# A nanobody against a NUDIX domain-containing protein

The binder covers a largely hydrophobic surface on a NUDIX domain-containing protein from Streptosporangiaceae. Strands with exposed backbone run beside a helix and a loop bearing nonpolar side chains, offering both hydrogen bonds and surface to bury.

Target sequence: MTERVRAIAIDPDGRLLTIKRIKTGQSPYWVLPGGAREPEDASLEDALLRELREEVAGDAEILALAHVLSVGDERQYFYVARIRSYDFNQRTGPEFTEEGRGRYVLQPVPLTVDGLDAIDLKPPQIAAFLRKGVDAGFDLLALPGVVDQGGRGRVHA

Starting nanobody: QLQLQESGPGLVKPSETLSLTCTVSGGSIKEDGYSWGWIRQPPGKGLEWIGDIFYPEITFYNPSLENRVTISVDTSKNQFSLKLSSVTAADTAVYYCARFLNRPGDRRRLDVRGQGTLVTVSS

Computed backbone of the complex, before any changes:
């Protein structure tokens, strides 16, 4: 069984950060940044921060665990994250040193119905989750105001 | 008038699962524009958001609780629930169920909460 972490990563312009996969002989598809938890990761959140640094050279703040998906032998954890900066050209993770047959292209996508409908985001369950949120007008970066009682009870790693 | 009432055990042993139910009256958990969830207040500390659910299945959980939280709904009873696994003494708190107002482009805000129920984690 494999545990994977994925970022619903929102950039400073409010766009969803995606990675477009381009392989010869296949229609392109899009995935969210992330990857498998490694034994050295102290937590799922640490795994996600590591993956964001490796894949998009991202400086991120994790805000919420939004969705958990179990498909086959995989369990995927989808976290909402604010990305303060990123640079796909400076990534250094092992997955990017092994690329030989396909291309990964960083693509910020408007977090709107039209933006989501313009891409083939995988897995389809997360595409549907995001679409429902956008349709309902839900702000993924909004947290409940209950924590504004001085802020001592909430610490993001 | 919308009312929220917590129910569940007030004492939970360490390493076990804290389980609470919120019964909603005077409104429906299916209503658009709201989410339903839980906050807590440890002794002498401020309120901490635990998580919420947007009907039927869109959930958000406080990442500091390290994937120990499950929130679910039972529409036939107009109830929603909290499960917090692997509890320790640090999870001792007054727990409140709550409705949060969700407006486009605005912060999600605590709208209505229950009276609260003390849950003590102790041997």
């Amino acid at each position: 069984m494999t545990e994977r972490v994925r970022a619903i990563a929102i950039d400073p312009d409010g766009r969803l950060l995606t990675i477009k996969r381009i392989k010869t002989g296949q229609s392109p598809y899009w995935v969210l940044p992330g990857g498998a938890r490694e034994p050295e990761d102290a937590s799922l959140e640490d795994a996600l921060l590591r993956e964001l640094r490796e894949e998009v050279a991202g400086d991120a703040e994790i805000l919420a665990l939004a969705h958990v998906l179990s498909v086959g032998d995989e369990r995927q954890y989808f976290y909402v994250a604010r990305i303060r900066s990123y640079d796909f050209n400076q990534r250094t993770g092992p997955e990017f040193t092994e690329e030989g047959r396909g291309r990964y292209v960083l693509q910020p996508v408007p977090l709107t119905v039209d933006g989501l409908d313009a891409i083939d985001l995988k897995p389809p369950q997360i595409a549907a989750f995001l679409r429902k949120g956008v349709d309902a007008g839900f702000d993924l970066l909004a947290l409940p105001g209950v924590v504004d009682q001085g802020g001592r009870g909430r610490v993001h790693a | 008038q919308l009312q929220l009432q917590e129910s569940g055990p007030g004492l939970v042993k360490p390493s076990e699962t804290l389980s609470l139910t919120c019964t909603v009256s005077g409104g429906s958990i299916k209503e658009d524009g709201y989410s339903w969830g839980w906050i807590r207040q440890p002794p002498g500390k401020g309120l901490e958001w635990i998580g919420d659910i947007f009907y039927p299945e869109i959930t958000f959980y406080n990442p500091s609780l390290e994937n120990r939280v499950t929130i679910s709904v039972d529409t036939s009873k107009n109830q929603f629930s909290l499960k917090l696994s692997s509890v320790t003494a640090a999870d001792t708190a007054v727990y409140y169920c709550a409705r949060f107002l969700n407006r486009p482009g605005d912060r999600r805000r605590l709208d209505v909460r229950g009276q609260g129920t003390l849950v003590t984690v102790s041997s």

Numbering is sequential along each chain and follows no antibody scheme. All structures and outcomes here are computed, with no experiment to confirm them.

At the start, the binder's CDR2 lies across target A64, L65 and A66 and reaches target F129, K132, F138 and L140. CDR3 meets target F138 and the stretch from A142 to V146, while framework residues add contacts alongside both loops. Each round mutates the binder, starting from the running best, and is judged against that design.

## Round 1: E57Y+R108W

Binder E57 in CDR2 forms a salt bridge with target K132. Binder R108 in CDR3 rests against target P144 and hydrogen-bonds to the backbone of A142 and G145. With both made aromatic, the design ranks worse and is dropped. It cannot be placed reliably on the target. Lost polar interactions are a plausible cause, but either mutation could be responsible.

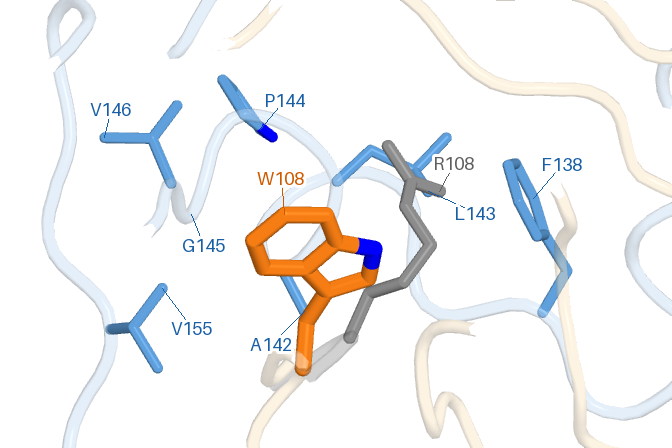
R108W near target A142, P144 and G145, with the old side chain gray, the new one orange and target residues blue. These views use one predicted model apiece and draw its polar contacts as dashes; some don't hold up in repeat predictions, and the text doesn't count them.

## Round 2: R109Y

Binder R109 in CDR3 only grazes target G145. The tyrosine variant ranks about the same, so the starting design stays. Y109 makes no lasting contact, although binder P63 gains one with target E45. This position seems to contribute little.

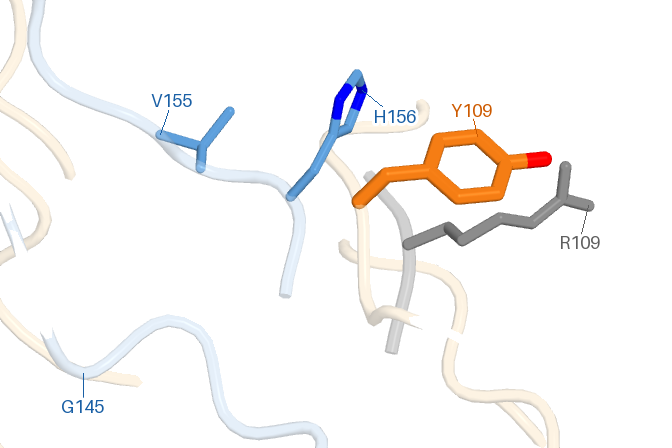
R109Y with target G145, V155 and H156.

## Round 3: D32N+I58L

Binder D32 in CDR1 has no consistent contact with the target, while I58 in CDR2 leans on target F129 and K132. The pair ranks better and becomes the running best.

N32 remains out of contact, and L58 now touches target F129 and F138. The pose shifts, and binder F100 leaves target P144. Leucine branches farther from the backbone than isoleucine and may fit the two aromatic rings better, though its effect cannot be separated from removing the charge at position 32.

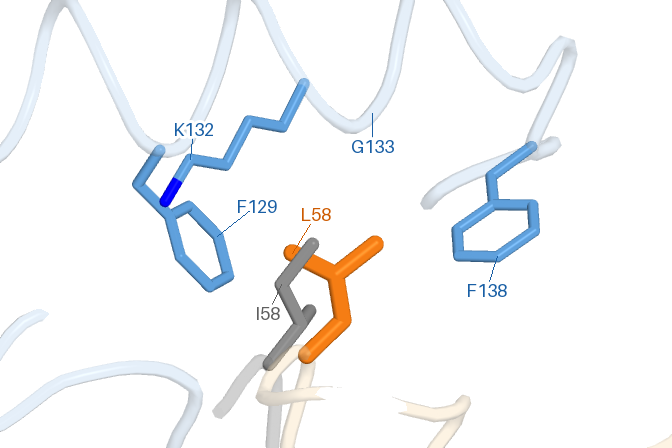
I58L with target F129, K132 and F138.

## Round 4: D52G+F60S

In the binder's CDR2, D52 has no regular target partner, whereas F60 sits against target A64, A66, V80, F129 and L140. This variant ranks far lower and is discarded, with no dependable pose to inspect. A small polar serine probably cannot cover that hydrophobic patch, and glycine may also loosen the binder's backbone.

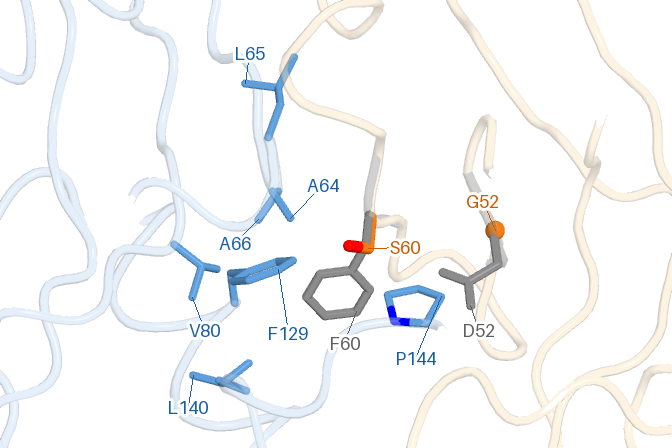
D52G+F60S laid onto the earlier design's pose, near target A64, A66, V80, F129 and L140.

## Round 5: E57R+L58D

Binder E57 pairs with target K132, and L58 contacts target F129 and F138. Changing both makes the design rank far worse, and neither mutation is kept. Its placement is uncertain, but chemistry suggests two problems: arginine brings a positive charge toward a lysine, and aspartate puts a charge against nonpolar rings.

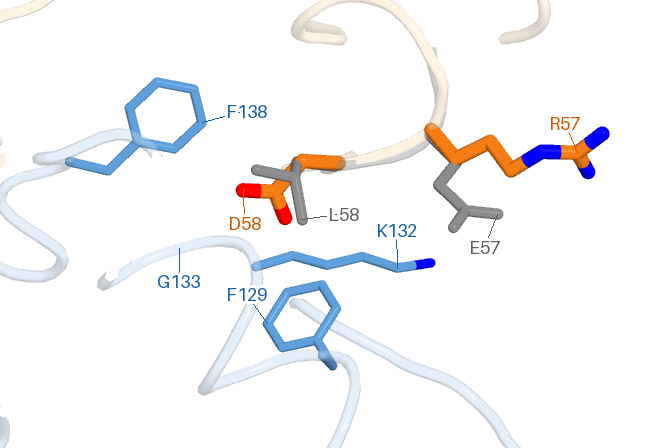
E57R+L58D laid onto the earlier design's pose, near target F129, K132 and F138.

## Round 6: D106Y

Binder D106 in CDR3 just brushes target A142. With tyrosine the ranking is essentially unchanged, and the running best stands. Y106 lightly touches target D139 and A142. Elsewhere, binder W49 gains target V146, and binder N102 replaces L58 against target F138. These exchanges apparently bring no net benefit.

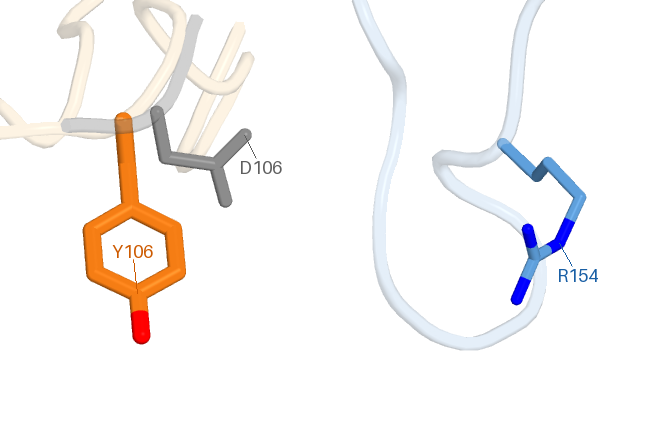
D106Y with target R154.

## Round 7: D106A

The same binder aspartate, at the fringe of target A142, is trimmed to alanine. The result ranks level with the running best and is not adopted. A106 skims target A142 and L143, and the negative charge appears dispensable.

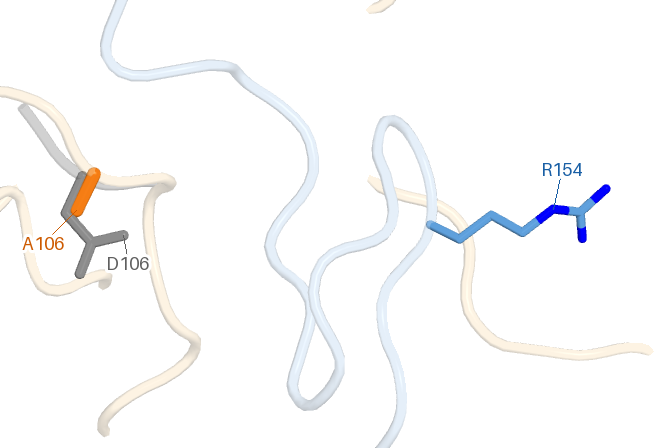
D106A with target R154.

## Round 8: R108Y

In the running best, binder R108 hydrogen-bonds to the backbone of target A142, and its own backbone pairs with that of target L143 and G145. Tyrosine ranks lower, so arginine stays.

Y108 lies against target A142 and P144 without those hydrogen bonds. The pose moves, and binder G105 loses its backbone hydrogen bond to target D139. A rigid ring probably cannot follow the path of the flexible arginine, which would explain how a side-chain change disrupts bonds between backbones.

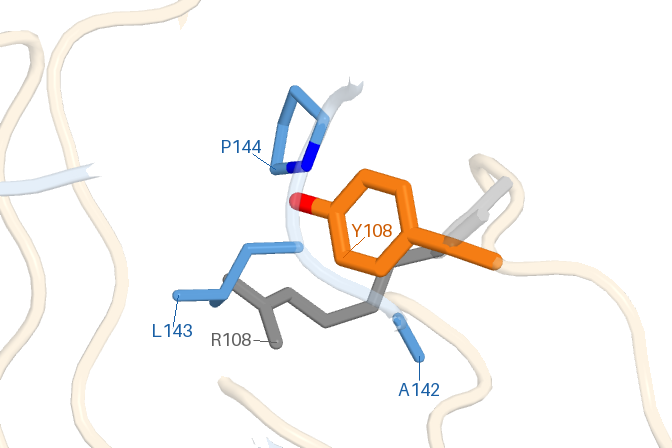
R108Y with target A142, L143 and P144.

## Round 9: D106G

Glycine removes the side chain of binder D106, which has only a glancing contact with target A142. The design ranks about the same and is set aside. G106 grazes target D139 and A142, while target F138 trades binder L58 for N102. Extra flexibility here seems neither to help nor to hurt.

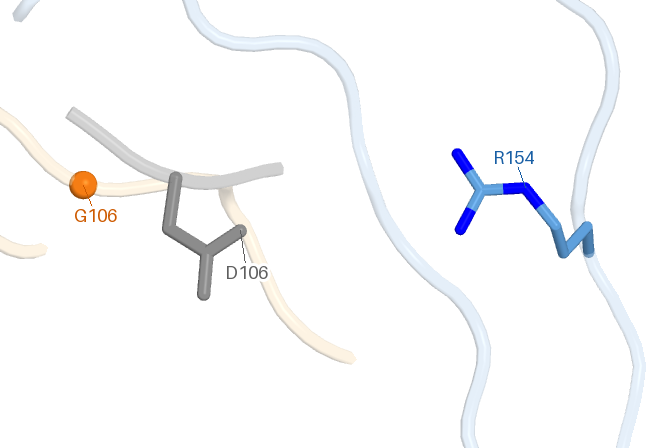
D106G with target R154.

## Round 10: D106E+D111F

Both positions are in the binder's CDR3, where D106 brushes target A142 and D111 makes no persistent contact. The ranking hardly moves, and the running best is retained. E106 still only brushes A142, and F111 finds no partner. The contact of binder L58 with target F138 and the bond from binder G105 to target D139 both disappear, suggesting that neither is essential.

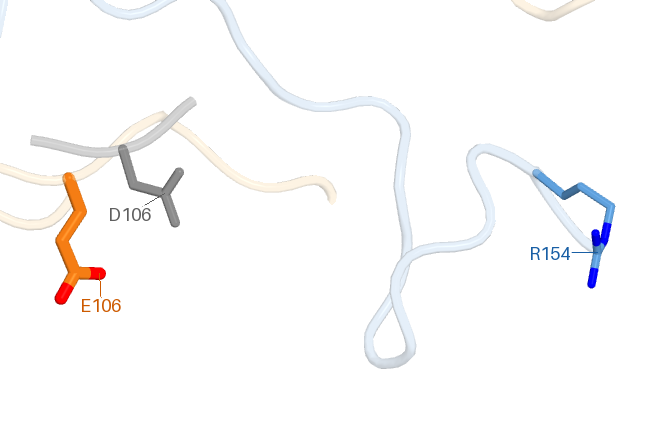
D106E with target R154.

## Round 11: F60W

Binder F60, set against target A64, A66, V80, F129 and L140, receives a larger ring. The variant ranks worse, and phenylalanine is kept.

W60 holds all those contacts and adds target F138, which binder N102 also reaches. However, the pose shifts and binder G105 loses its bond to target D139. Tryptophan may be too bulky to settle here without displacing the binder. Touching more residues need not mean fitting better.

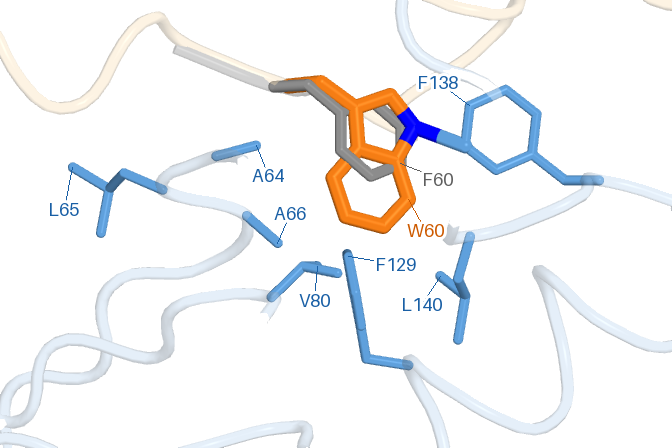
F60W with target A64, A66, V80, F129, F138 and L140.

## Round 12: F54L

Binder F54 in CDR2 rests on target F138. Leucine ranks higher and joins D32N+I58L in the running best. L54 still meets F138, which gains contact with binder R108 and loses it with binder L58. A smaller hydrophobic side chain may let neighboring residues settle more comfortably around the target's ring.

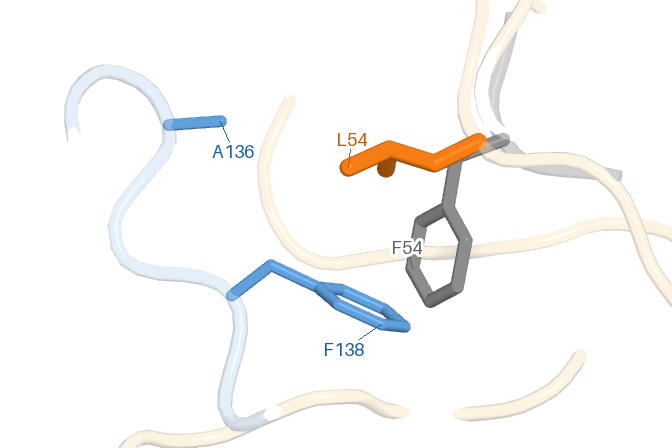
F54L with target A136 and F138.

## Round 13: N102M

Binder N102 in CDR3 also contacts target F138 in the running best. Replacing it with methionine gives a design that ranks lower and is dropped. M102 touches the same ring, but the pose changes. The contacts do not explain the loss, although the longer side chain could crowd this spot.

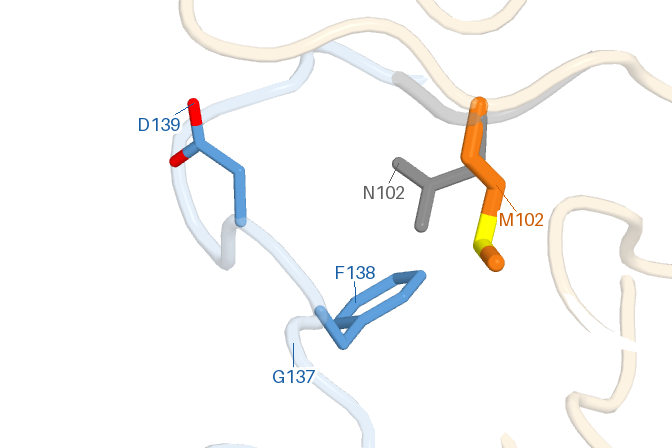
N102M with target G137, F138 and D139.

## Round 14: F60N+Y61D

Binder F60 now covers target A66, F129, F138 and L140. Its neighbor Y61 lies against target L65 and shares a backbone hydrogen bond with it. The double mutant ranks far worse and is rejected. No trustworthy pose emerges. As in round 4, a polar residue at position 60 probably leaves the hydrophobic patch poorly covered, but losing Y61 may matter too.

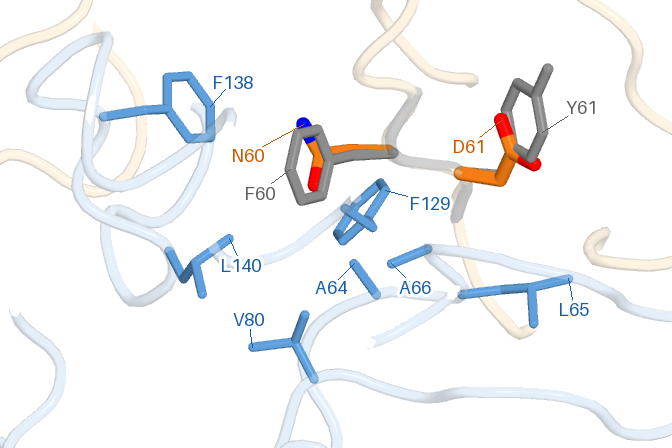
F60N+Y61D laid onto the earlier design's pose, near target L65, A66, F129, F138 and L140.

## Round 15: D106E+R109A

Binder D106 lightly touches target D139 and A142, and R109 skims target G145. The variant ranks on a par with the running best, which stays. E106 keeps a faint contact with A142, and A109 has no stable one. Both side chains again look peripheral.

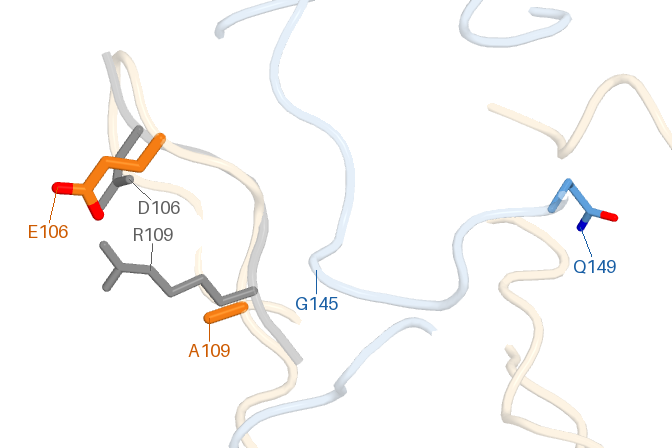
D106E+R109A with target G145 and Q149.

## Round 16: T59W

Binder T59 in CDR2 makes only marginal contact with target L65, A66 and F129. With tryptophan the design ranks better, and the mutation is carried forward.

W59 lies along target L65, A66 and H67, and binder framework residue W49 gains target A64. The broad indole ring probably covers strand surface that threonine is too small to reach. Compare round 11: tryptophan seems useful where there is room to fill, and costly where a ring already fits.

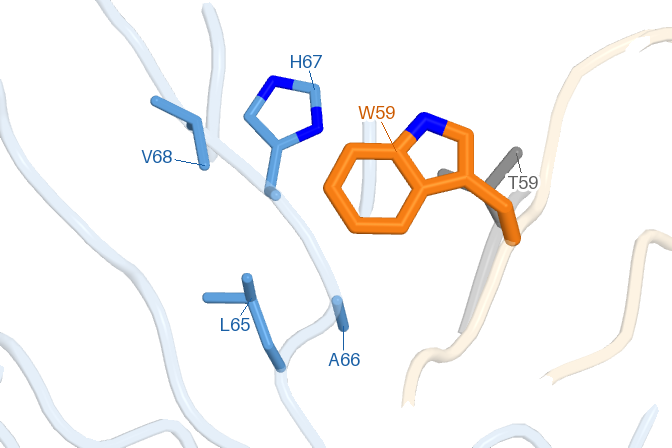
T59W with target L65, A66, H67 and V68.

## Round 17: L54M+R108Y

Binder L54 touches target F138. Binder R108 now lies against target F138, A142, L143 and P144, with hydrogen bonds to the backbone of A142, L143 and G145. Together the mutations rank far lower, and both are discarded.

M54 keeps its contact, while Y108 touches target A142, P144 and G145 but lacks the hydrogen bonds. Binder F100 loses target P144, and binder L47 gains target A157. Round 8 makes R108Y a likely contributor, though the larger drop could reflect L54M or the changed background.

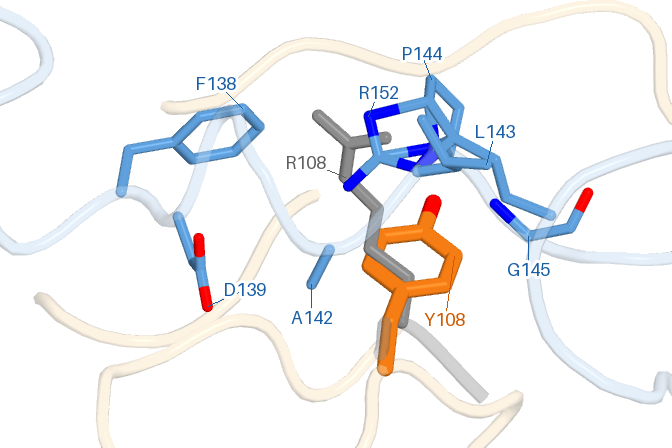
R108Y with target F138, A142, L143, P144 and G145.

## Round 18: L110T

The backbone of binder L110 in CDR3 hydrogen-bonds to that of target G145. Threonine ranks about the same, and leucine is retained. T110 loses the bond and only grazes target D148. The contacts leave it unclear why this costs so little.

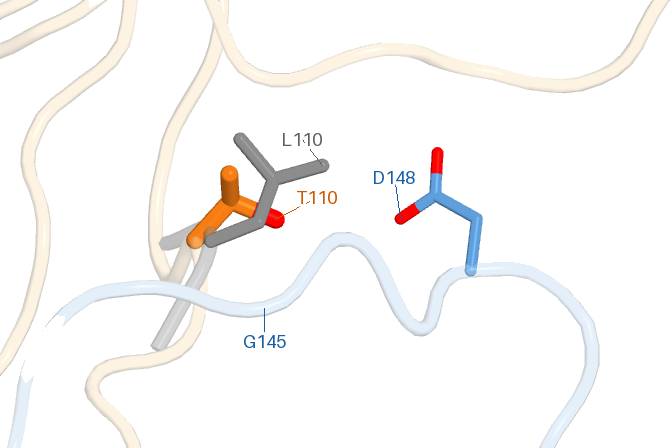
L110T with target G145 and D148.

## The final design

The overall best carries D32N+F54L+I58L+T59W. It ranks far better than the starting design, and its interface is predicted with confidence.

Final sequence: QLQLQESGPGLVKPSETLSLTCTVSGGSIKENGYSWGWIRQPPGKGLEWIGDILYPELWFYNPSLENRVTISVDTSKNQFSLKLSSVTAADTAVYYCARFLNRPGDRRRLDVRGQGTLVTVSS

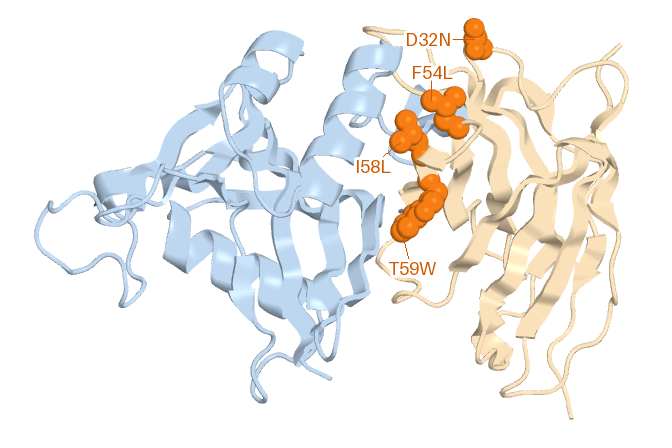
The whole final complex, with the target pale blue, the binder pale orange and the side chains that differ from the start as orange spheres.

## What this target wants from a binder

The predictions favor a hydrophobic CDR2 with side chains sized to their sites. Binder position 60 suits phenylalanine, over target A64, A66, V80, F138 and L140. Position 59 benefits from tryptophan along target L65 to H67, and position 54 prefers leucine to phenylalanine beside target F138. Binder L58 against target F129 is also favored, though it is introduced only together with D32N.

Polar interactions flank this patch. The predictions favor arginine at binder position 108, hydrogen-bonded to the backbone of target A142, L143 and G145, and asparagine over methionine at position 102. Binder E57, paired with target K132, and binder Y61, paired with target L65, look worth keeping, although neither is tested alone.

The changes to avoid are an aromatic ring at binder position 108, a larger ring at 60 and, judging from double mutants, small polar or acidic residues at 58, 60 and 61. The substitutions tried at binder positions 106, 109, 110 and 111 make little difference. Predicted binding appears to depend most on a close fit over the hydrophobic patch, with binder R108 holding the target backbone beside it.